Scientist: The target is a VRR-NUC domain-containing protein from Alphaproteobacteria: MSGRKSRDKGNRAERAIVRFLQDRGFAAERVPLSGAAGGSYLGDVTVPVLGIDRVAEVKCRADGFRELYKWLEARDLLIVRADRKEPLVVIPLKLAADIAAKAEGAR

The starting antibody Fv, numbered sequentially along each chain, is: VH: QVQLVQSGAEVKKPGASVKVSCKAFGYGSNDGLMHWVRQAPGQGLEWVGWISFLLPKVNYAQKFQGRVTMTRDTSISTAYMELSRLRSDDTAVYYCARPLPYKPGTAIWGQGTMVTVSS VL: DIQMTQSPSSVSASVGDRVTIACRASESVSDELNWYQQRPGKAPQLLIYAADELHSGVPSRFSGSGSGTDFTLTINSLQPEDFATYYCQQDSFSGSTFGGGTKLEIK

Modelled complex:
């Protein structure tokens, strides 16, 4: 697959994630890829949650995340920790959106 | 997989209000935006607005600001559109519609509700 | 609100013809442009989303192109069932606007 087709696939993945969040009422946006500012862009998507614009990276790989999905199978969430690092959580995006919406309602 | 079923036809006098319901059936019935689109007889499509079920937000077309109210009841997966101070030119079929997951465009449409405003 | 100008307002064509319908936005909408077909007495049906993505089940004789402000729907080799009204739609989280429609009639 050429580099342009890979970029197009990544762009579609970013649009799908933005759409998922927007469909649930979050003001998600793709980070612009224009060269107007001249710097490296950080993150692929922004989404305001609890009053702060959260920056997310979207990765889409045909075979890349098989272990994450396997570890998550039949569980609600996955907690990963490298030695001496803060633990991270991996959860289904639907669950994350449900939690974020509840938190917004409690404000 | 989602199906949308709307309330029945309405006949109203000018100055009244109408409230159209749209019930969603199937997986993900509470997970998306519900759009409202109307079409006057012989005319084109006109976007009225959308409402989200999860994080309750609304977005109305400028033309309808101040006259339209969209609400939802997540316990029965139903969205509502209420249009007040009706005029004869509000006579139209009112559709609810929503996208498929992860995709733009409204692929799923209700059957339409005819609202007739006659003096 | 963004204005969507659709042209022509009507077109007469014969079975087997190629038809092109144009849609212009008053400002850039990136690729957030959808196309719908509507038969008399029926709800609209989604044909194209994201400017050039074919909705599931739509025949390959339909295609979309464009980005920014200028968009085109092309129907190759018209069939009897294609005589209908076609609408473009700008569609974003901030709002949506339909074009005025193009009625495609049998010649």
């Amino acid at each position: 697959m050429s580099g342009r087709k890979s970029r197009d696939k990544g762009n579609r993945a970013e649009r799908a994630i933005v759409r998922f969040l927007q469909d649930r009422g979050f003001a998600a946006e793709r980070v612009p890829l224009s060269g107007a500012a001249g710097g490296s862009y950080l993150g692929d998507v922004t989404v305001p949650v609890l009053g702060i614009d959260r920056v997310a990276e979207v990765k889409c790989r045909a075979d890349g995340f098989r272990e994450l999905y396997k570890w998550l199978e039949a569980r609600d969430l996955l907690i990963v920790r490298a030695d001496r690092k803060e633990p991270l959580v991996v959860i289904p995006l639907k669950l994350a959106a449900d939690i974020a919406a509840k938190a917004e309602g409690a404000r | 997989q989602v199906q949308l079923v709307q309330s029945g036809a309405e006949v109203k006098k000018p100055g009244a209000s109408v409230k159209v319901s749209c019930k969603a059936f199937g997986y993900g019935s509470n997970d998306g935006l519900m759009h409202w689109v109307r079409q006057a007889p012989g005319q084109g499509l006109e976007w009225v607005g959308w409402i989200s079920f999860l994080l309750p937000k609304v977005n109305y077309a400028q033309k309808f600001q101040g006259r339209v109210t969209m609400t939802r009841d997540t316990s029965i997966s139903t969205a509502y559109m209420e249009l007040s101070r009706l005029r004869s030119d509000d006579t139209a079929v009112y559709y609810c519609a929503r996208p498929l997951p992860y995709k733009p465009g409204t692929a799923i449409w209700g059957q339409g509700t005819m609202v007739t405003v006659s003096s | 609100d963004i204005q969507m100008t659709q042209s022509p307002s009507s077109v007469s064509a014969s079975v087997g013809d190629r038809v092109t319908i144009a849609c212009r936005a008053s400002e850039s909408v990136s690729d957030e442009l959808n196309w719908y077909q509507q038969r008399p007495g029926k709800a609209p049906q989604l044909l194209i989303y994201a400017a050039d993505e074919l909705h599931s089940g739509v025949p390959s004789r339909f295609s979309g192109s464009g980005s920014g402000t200028d968009f085109t729907l092309t129907i190759n080799s018209l069939q009897p069932e294609d005589f209908a009204t076609y609408y473009c739609q700008q569609d974003s989280f901030s709002g949506s606007t339909f074009g005025g429609g193009t009625k495609l009639e049998i010649k």

All structures and binding effects here are computed predictions, and none is a laboratory measurement.

What happens with VH Y102D in CDR-H3 and VL E32D in CDR-L1?

Colleague: This mutant ranks better and becomes the current lead. VH Y102 lies against target A16 and F20, whereas the aspartate only grazes F20. VL E32 has no steady partner, but the shorter D32 forms a salt bridge with target R19. Elsewhere, VH P99 and P101 gain contacts with target D23 and R24, respectively, while VH D31 loses its salt bridge to R24. The new charge pair may outweigh the losses, though neither mutation is tested alone.

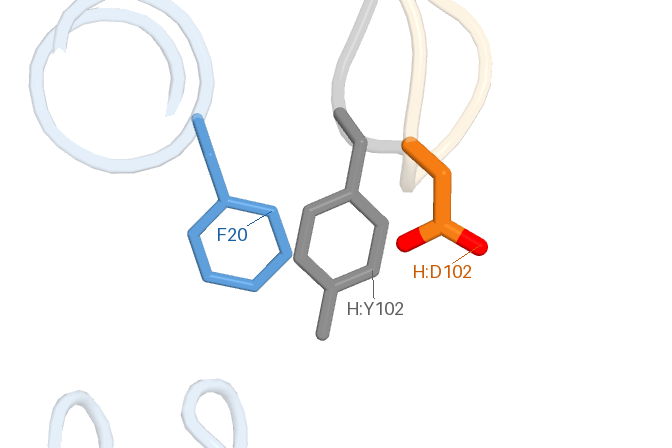
VH Y102D beside target F20, with the old binder laid onto the new pose, the old side chain gray, the new one orange and the target blue. Here and below, any dashes link polar atoms that lie close in one sampled model; the text goes by what most predictions agree on, which may be fewer bonds.

Scientist: And adding VH S29F and G32H, both in CDR-H1?

Colleague: They are expected to help, and both join the current lead. VH position 29 has no steady target contact with either side chain. VH G32 brushes target D23 and R24, and histidine brushes only D23, so these contacts explain little. The benefit may come from loop shape, since neighboring VH D31 regains its packing and salt bridge with target R24.

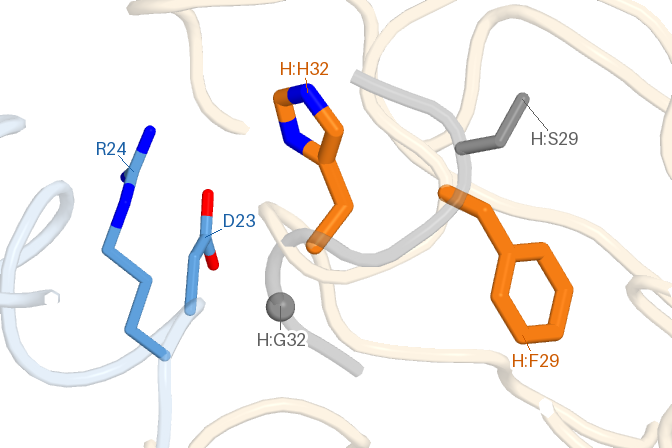
VH G32H and S29F with target D23 and R24.

Scientist: What about reverting with VL D32E, together with VL D91F in CDR-L3?

Colleague: That ranks far worse, so the current lead stays. Both aspartates engage target R19, D32 through a salt bridge and D91 through a backbone hydrogen bond. The mutant cannot be placed reliably on the target. Reshaping the acidic surroundings of that arginine is a plausible cause.

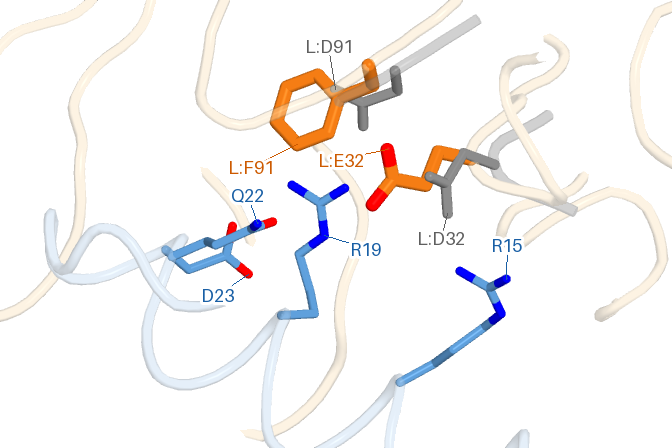
VL D91F and D32E with target R15, R19, Q22 and D23.

Scientist: Suppose CDR-L3 takes VL D91Y and S92D instead?

Colleague: The pair is predicted to be strongly deleterious and is dropped. VL Y91 exchanges the bond to target R19 for packing and a hydrogen bond with target D23. VL position 92, previously without a steady partner, just reaches target Q22, and VH D31 loses its salt bridge to target R24. An acid one position along apparently cannot substitute for VL D91.

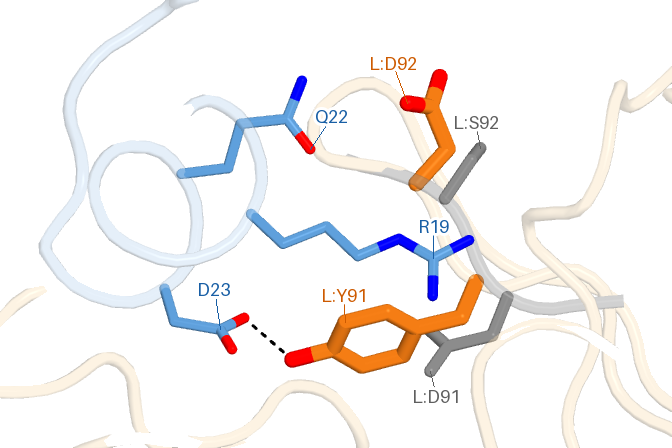
VL D91Y and S92D with target R19, Q22 and D23.

Scientist: How do VL S30G and D32E fare in CDR-L1?

Colleague: By the model, this mutant is much less likely to bind, and neither mutation is kept. VL position 30 makes no steady contact either way. At VL position 32, the salt bridge to target R19 gives way to glancing contacts with R19 and Q22. Glutamate keeps the charge, so its extra length may misplace the carboxylate, but glycine could also loosen the loop.

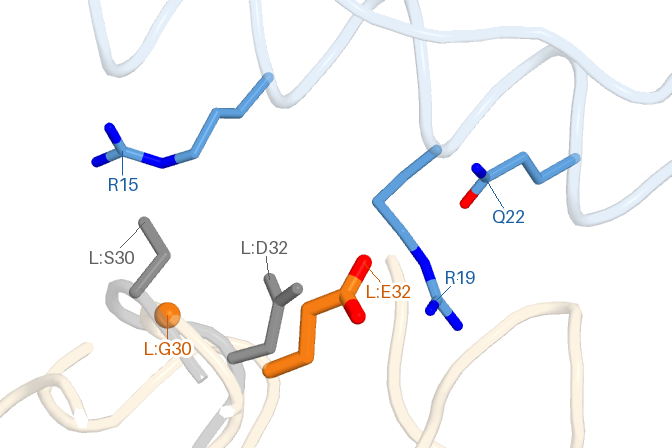
VL D32E and S30G with target R15, R19 and Q22.

Scientist: And VL D31Q alone, in the same loop?

Colleague: It is expected to reduce affinity, so the aspartate stays. Glutamine still rests against target R15, but a hydrogen bond replaces the salt bridge. That suggests the negative charge itself matters here.

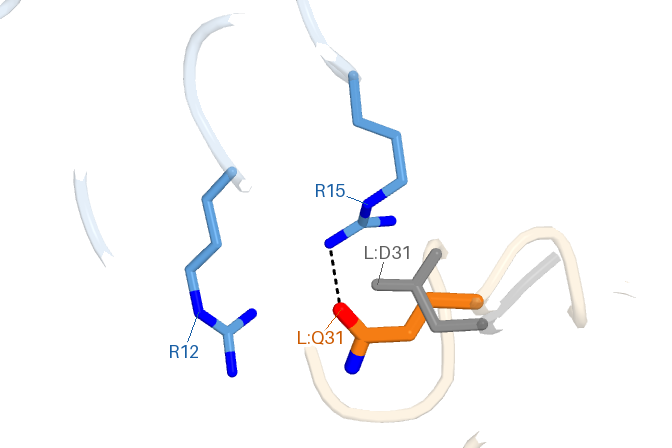
VL D31Q with target R12 and R15.

Scientist: What does VH K57H do in CDR-H2?

Colleague: It is predicted to be neutral and is not carried forward. Lysine donates a hydrogen bond to the backbone of target G25, while histidine leans against that residue. Either contact seems to serve.

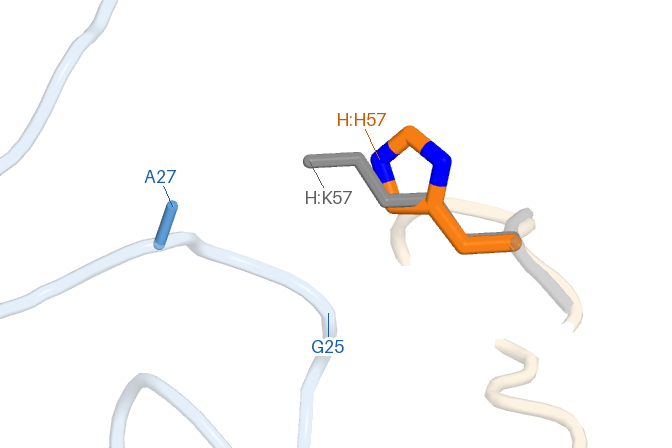
VH K57H with target G25 and A27.

Scientist: What if VH K57L comes with VH L33H in CDR-H1?

Colleague: Together they are expected to hurt badly, and the current lead stands. VH L33 nestles against target D23, with a hydrogen bond between their backbones, and VH K57 bonds to target G25. The mutant has no dependable bound arrangement. Leucine's side chain cannot donate lysine's hydrogen bond, and histidine may fit poorly beside D23, but the effects cannot be separated.

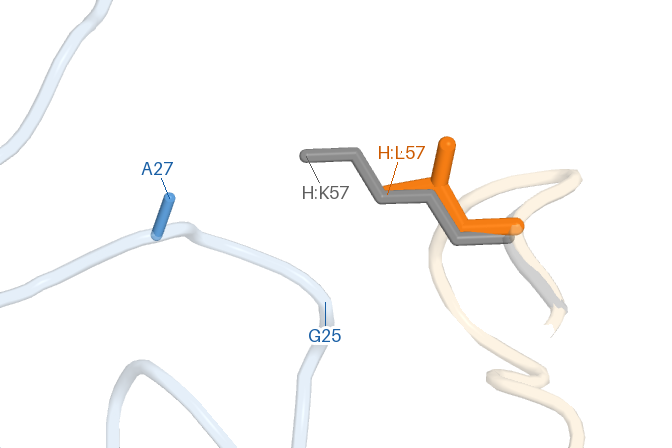
VH K57L with target G25 and A27, the mutant laid onto the earlier design's pose.

Scientist: How about VH S52R in CDR-H2 with VL S30Y in CDR-L1?

Colleague: This one ranks far worse and is set aside. VH S52 lightly contacts target D23, R24 and G25, while VL S30 has no steady partner. The mutant's placement is uncertain. Arginine might crowd that spot and repel target R24, although the tyrosine could contribute too.

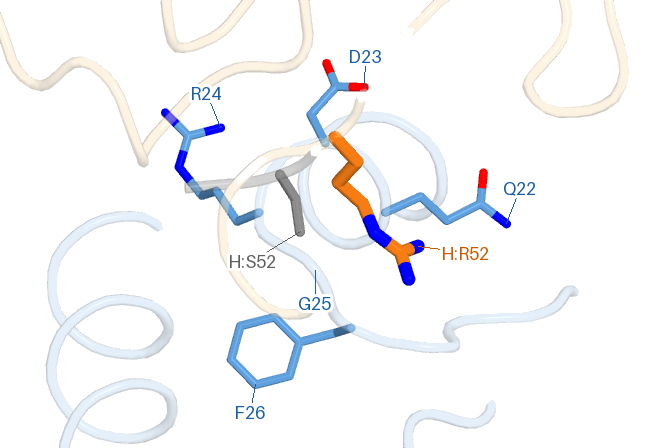
VH S52R with target Q22, D23, R24, G25 and F26.

Scientist: Does VH L54F, in CDR-H2, change anything?

Colleague: It is predicted to be deleterious, so leucine remains. Leucine fits against target R24, A97 and A101, and phenylalanine adds target F26 and D98. However, VL D32 loses its salt bridge to target R19, and VH L55 trades target E104 for A101. The larger ring may shift the binder at a cost to contacts elsewhere.

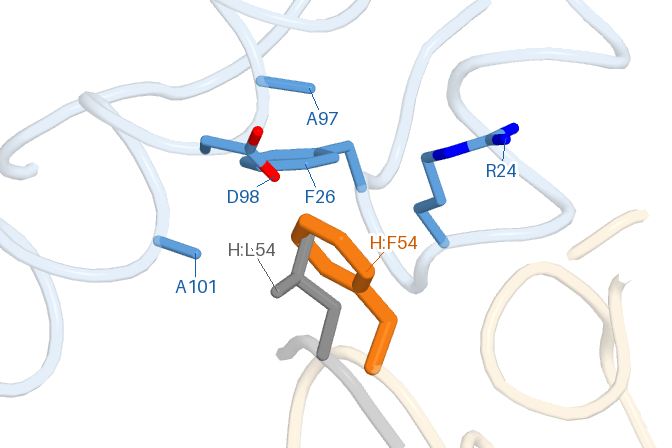
VH L54F with target R24, F26, A97, D98 and A101.

Scientist: And VH L54D combined with VH H32A in CDR-H1?

Colleague: Binding becomes much less likely, by the model, and both are discarded. No trustworthy pose emerges to show new contacts. VH H32 only skims target D23, whereas VH L54 covers a partly nonpolar patch. Burying a charge against target A97 and A101 could be costly, though losing the histidine may also matter.

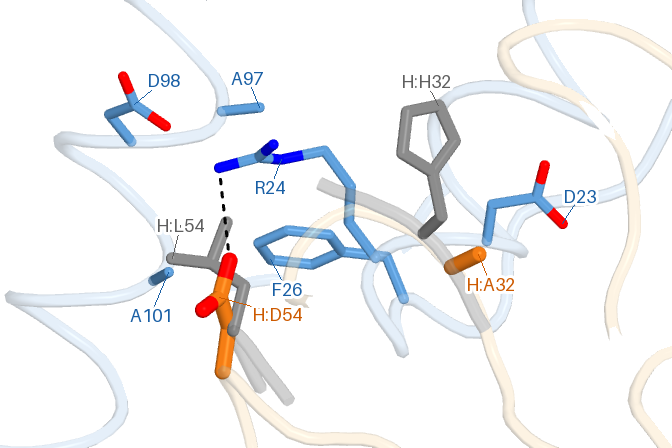
VH L54D and H32A with target D23, R24, F26, A97, D98 and A101.

Scientist: What about VL S30G with VL D52T in CDR-L2?

Colleague: They are expected to reduce affinity sharply, leaving the current lead unchanged. VL D52 forms a salt bridge with target R12, which threonine cannot supply, and the mutant finds no reliable pose. Still, every mutant that changes VL S30 ranks far worse, always with another mutation, so that serine may matter indirectly.

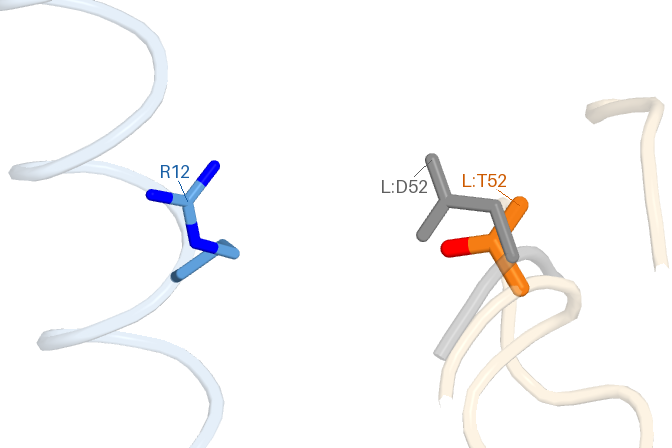
VL D52T with target R12.

Scientist: How do VH D31R in CDR-H1 and VH L54Y come out?

Colleague: They rank far worse, and neither is adopted. VH D31 makes salt bridges with target R24 and K94, so arginine would probably face repulsion. Tyrosine also puts a bulky ring where leucine fits. With the mutant's pose unresolved, both explanations remain inferences.

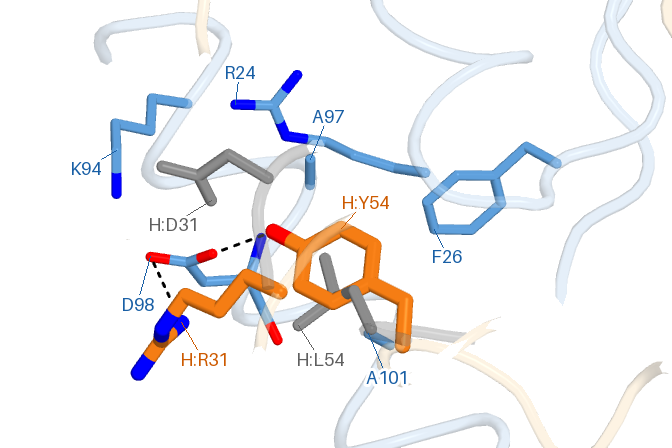
VH L54Y and D31R with target R24, F26, K94, A97, D98 and A101.

Scientist: What does VH P104Y do in CDR-H3?

Colleague: It is expected to enhance affinity and enters the current lead. Proline lies against target R19, while tyrosine spans both R15 and R19, plausibly because an aromatic ring suits arginine's flat, charged group. VH H32 and L33 also gain hydrogen bonds to target D23.

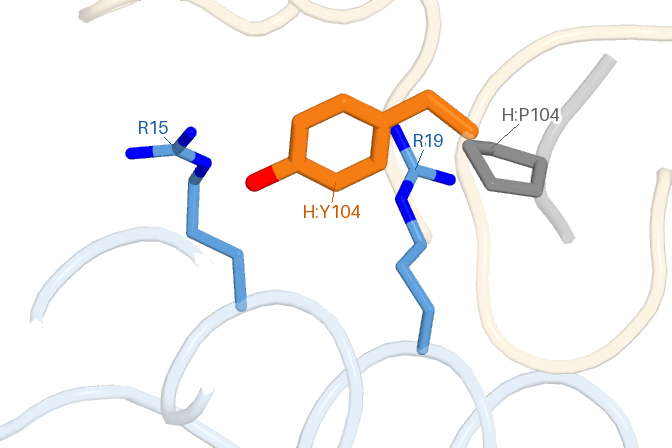
VH P104Y with target R15 and R19.

Scientist: And VH L100D, in the same loop?

Colleague: It ranks about the same, so leucine is retained. Its faint contact with target D23 disappears, and aspartate finds no steady partner. Nearby, VH Y104 gains target A16 while VH D102 loses packing against target F20. VH position 100 seems to contribute little directly.

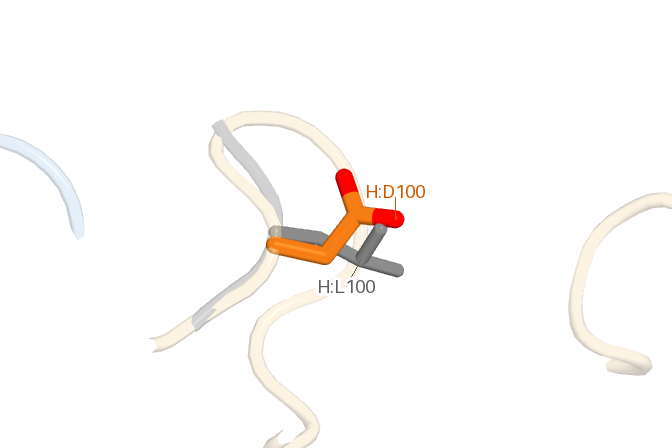
VH L100D, with no target residue close enough to be drawn.

Scientist: Which design is best overall?

Colleague: The one carrying VH S29F, G32H, Y102D and P104Y with VL E32D. It ranks far better than the start, and its interface is predicted with confidence. Its sequence is: VH: QVQLVQSGAEVKKPGASVKVSCKAFGYGFNDHLMHWVRQAPGQGLEWVGWISFLLPKVNYAQKFQGRVTMTRDTSISTAYMELSRLRSDDTAVYYCARPLPDKYGTAIWGQGTMVTVSS VL: DIQMTQSPSSVSASVGDRVTIACRASESVSDDLNWYQQRPGKAPQLLIYAADELHSGVPSRFSGSGSGTDFTLTINSLQPEDFATYYCQQDSFSGSTFGGGTKLEIK

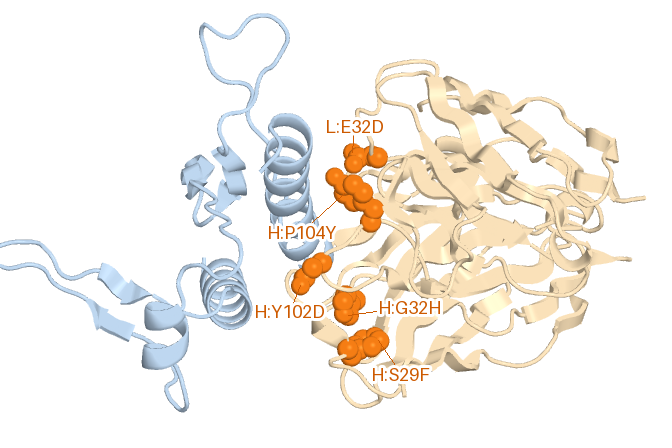
The whole final complex, with the target pale blue, the binder pale orange and side chains that differ from the start as orange spheres.

Scientist: So what does this target want from a binder?

Colleague: The predictions favor acids facing its basic helical residues: VH D31 at target R24 and K94, VL D31 at R15, VL D91 at R19, and a CDR-L2 acid at R12, which is VL E53 in the final design. They also lean toward aspartate at VL position 32, although its salt bridge is not among the final contacts.

For packing, they favor tyrosine at VH position 104 across target R15 and R19, and leucine at VH position 54 against target R24, A97 and A101. VH H32, L33, L55 and K57 hydrogen-bond along target D23 to G25, largely through backbone atoms, while aromatic VL F93, never varied, covers target Q22 and G25 to A27.

They disfavor neutralizing VL D31 or enlarging VH L54. With less certainty, because the mutations come in pairs, they also disfavor rings at VL position 91, arginine at VH position 31 or 52, aspartate at VH position 54, and replacing VH L33 or VL S30.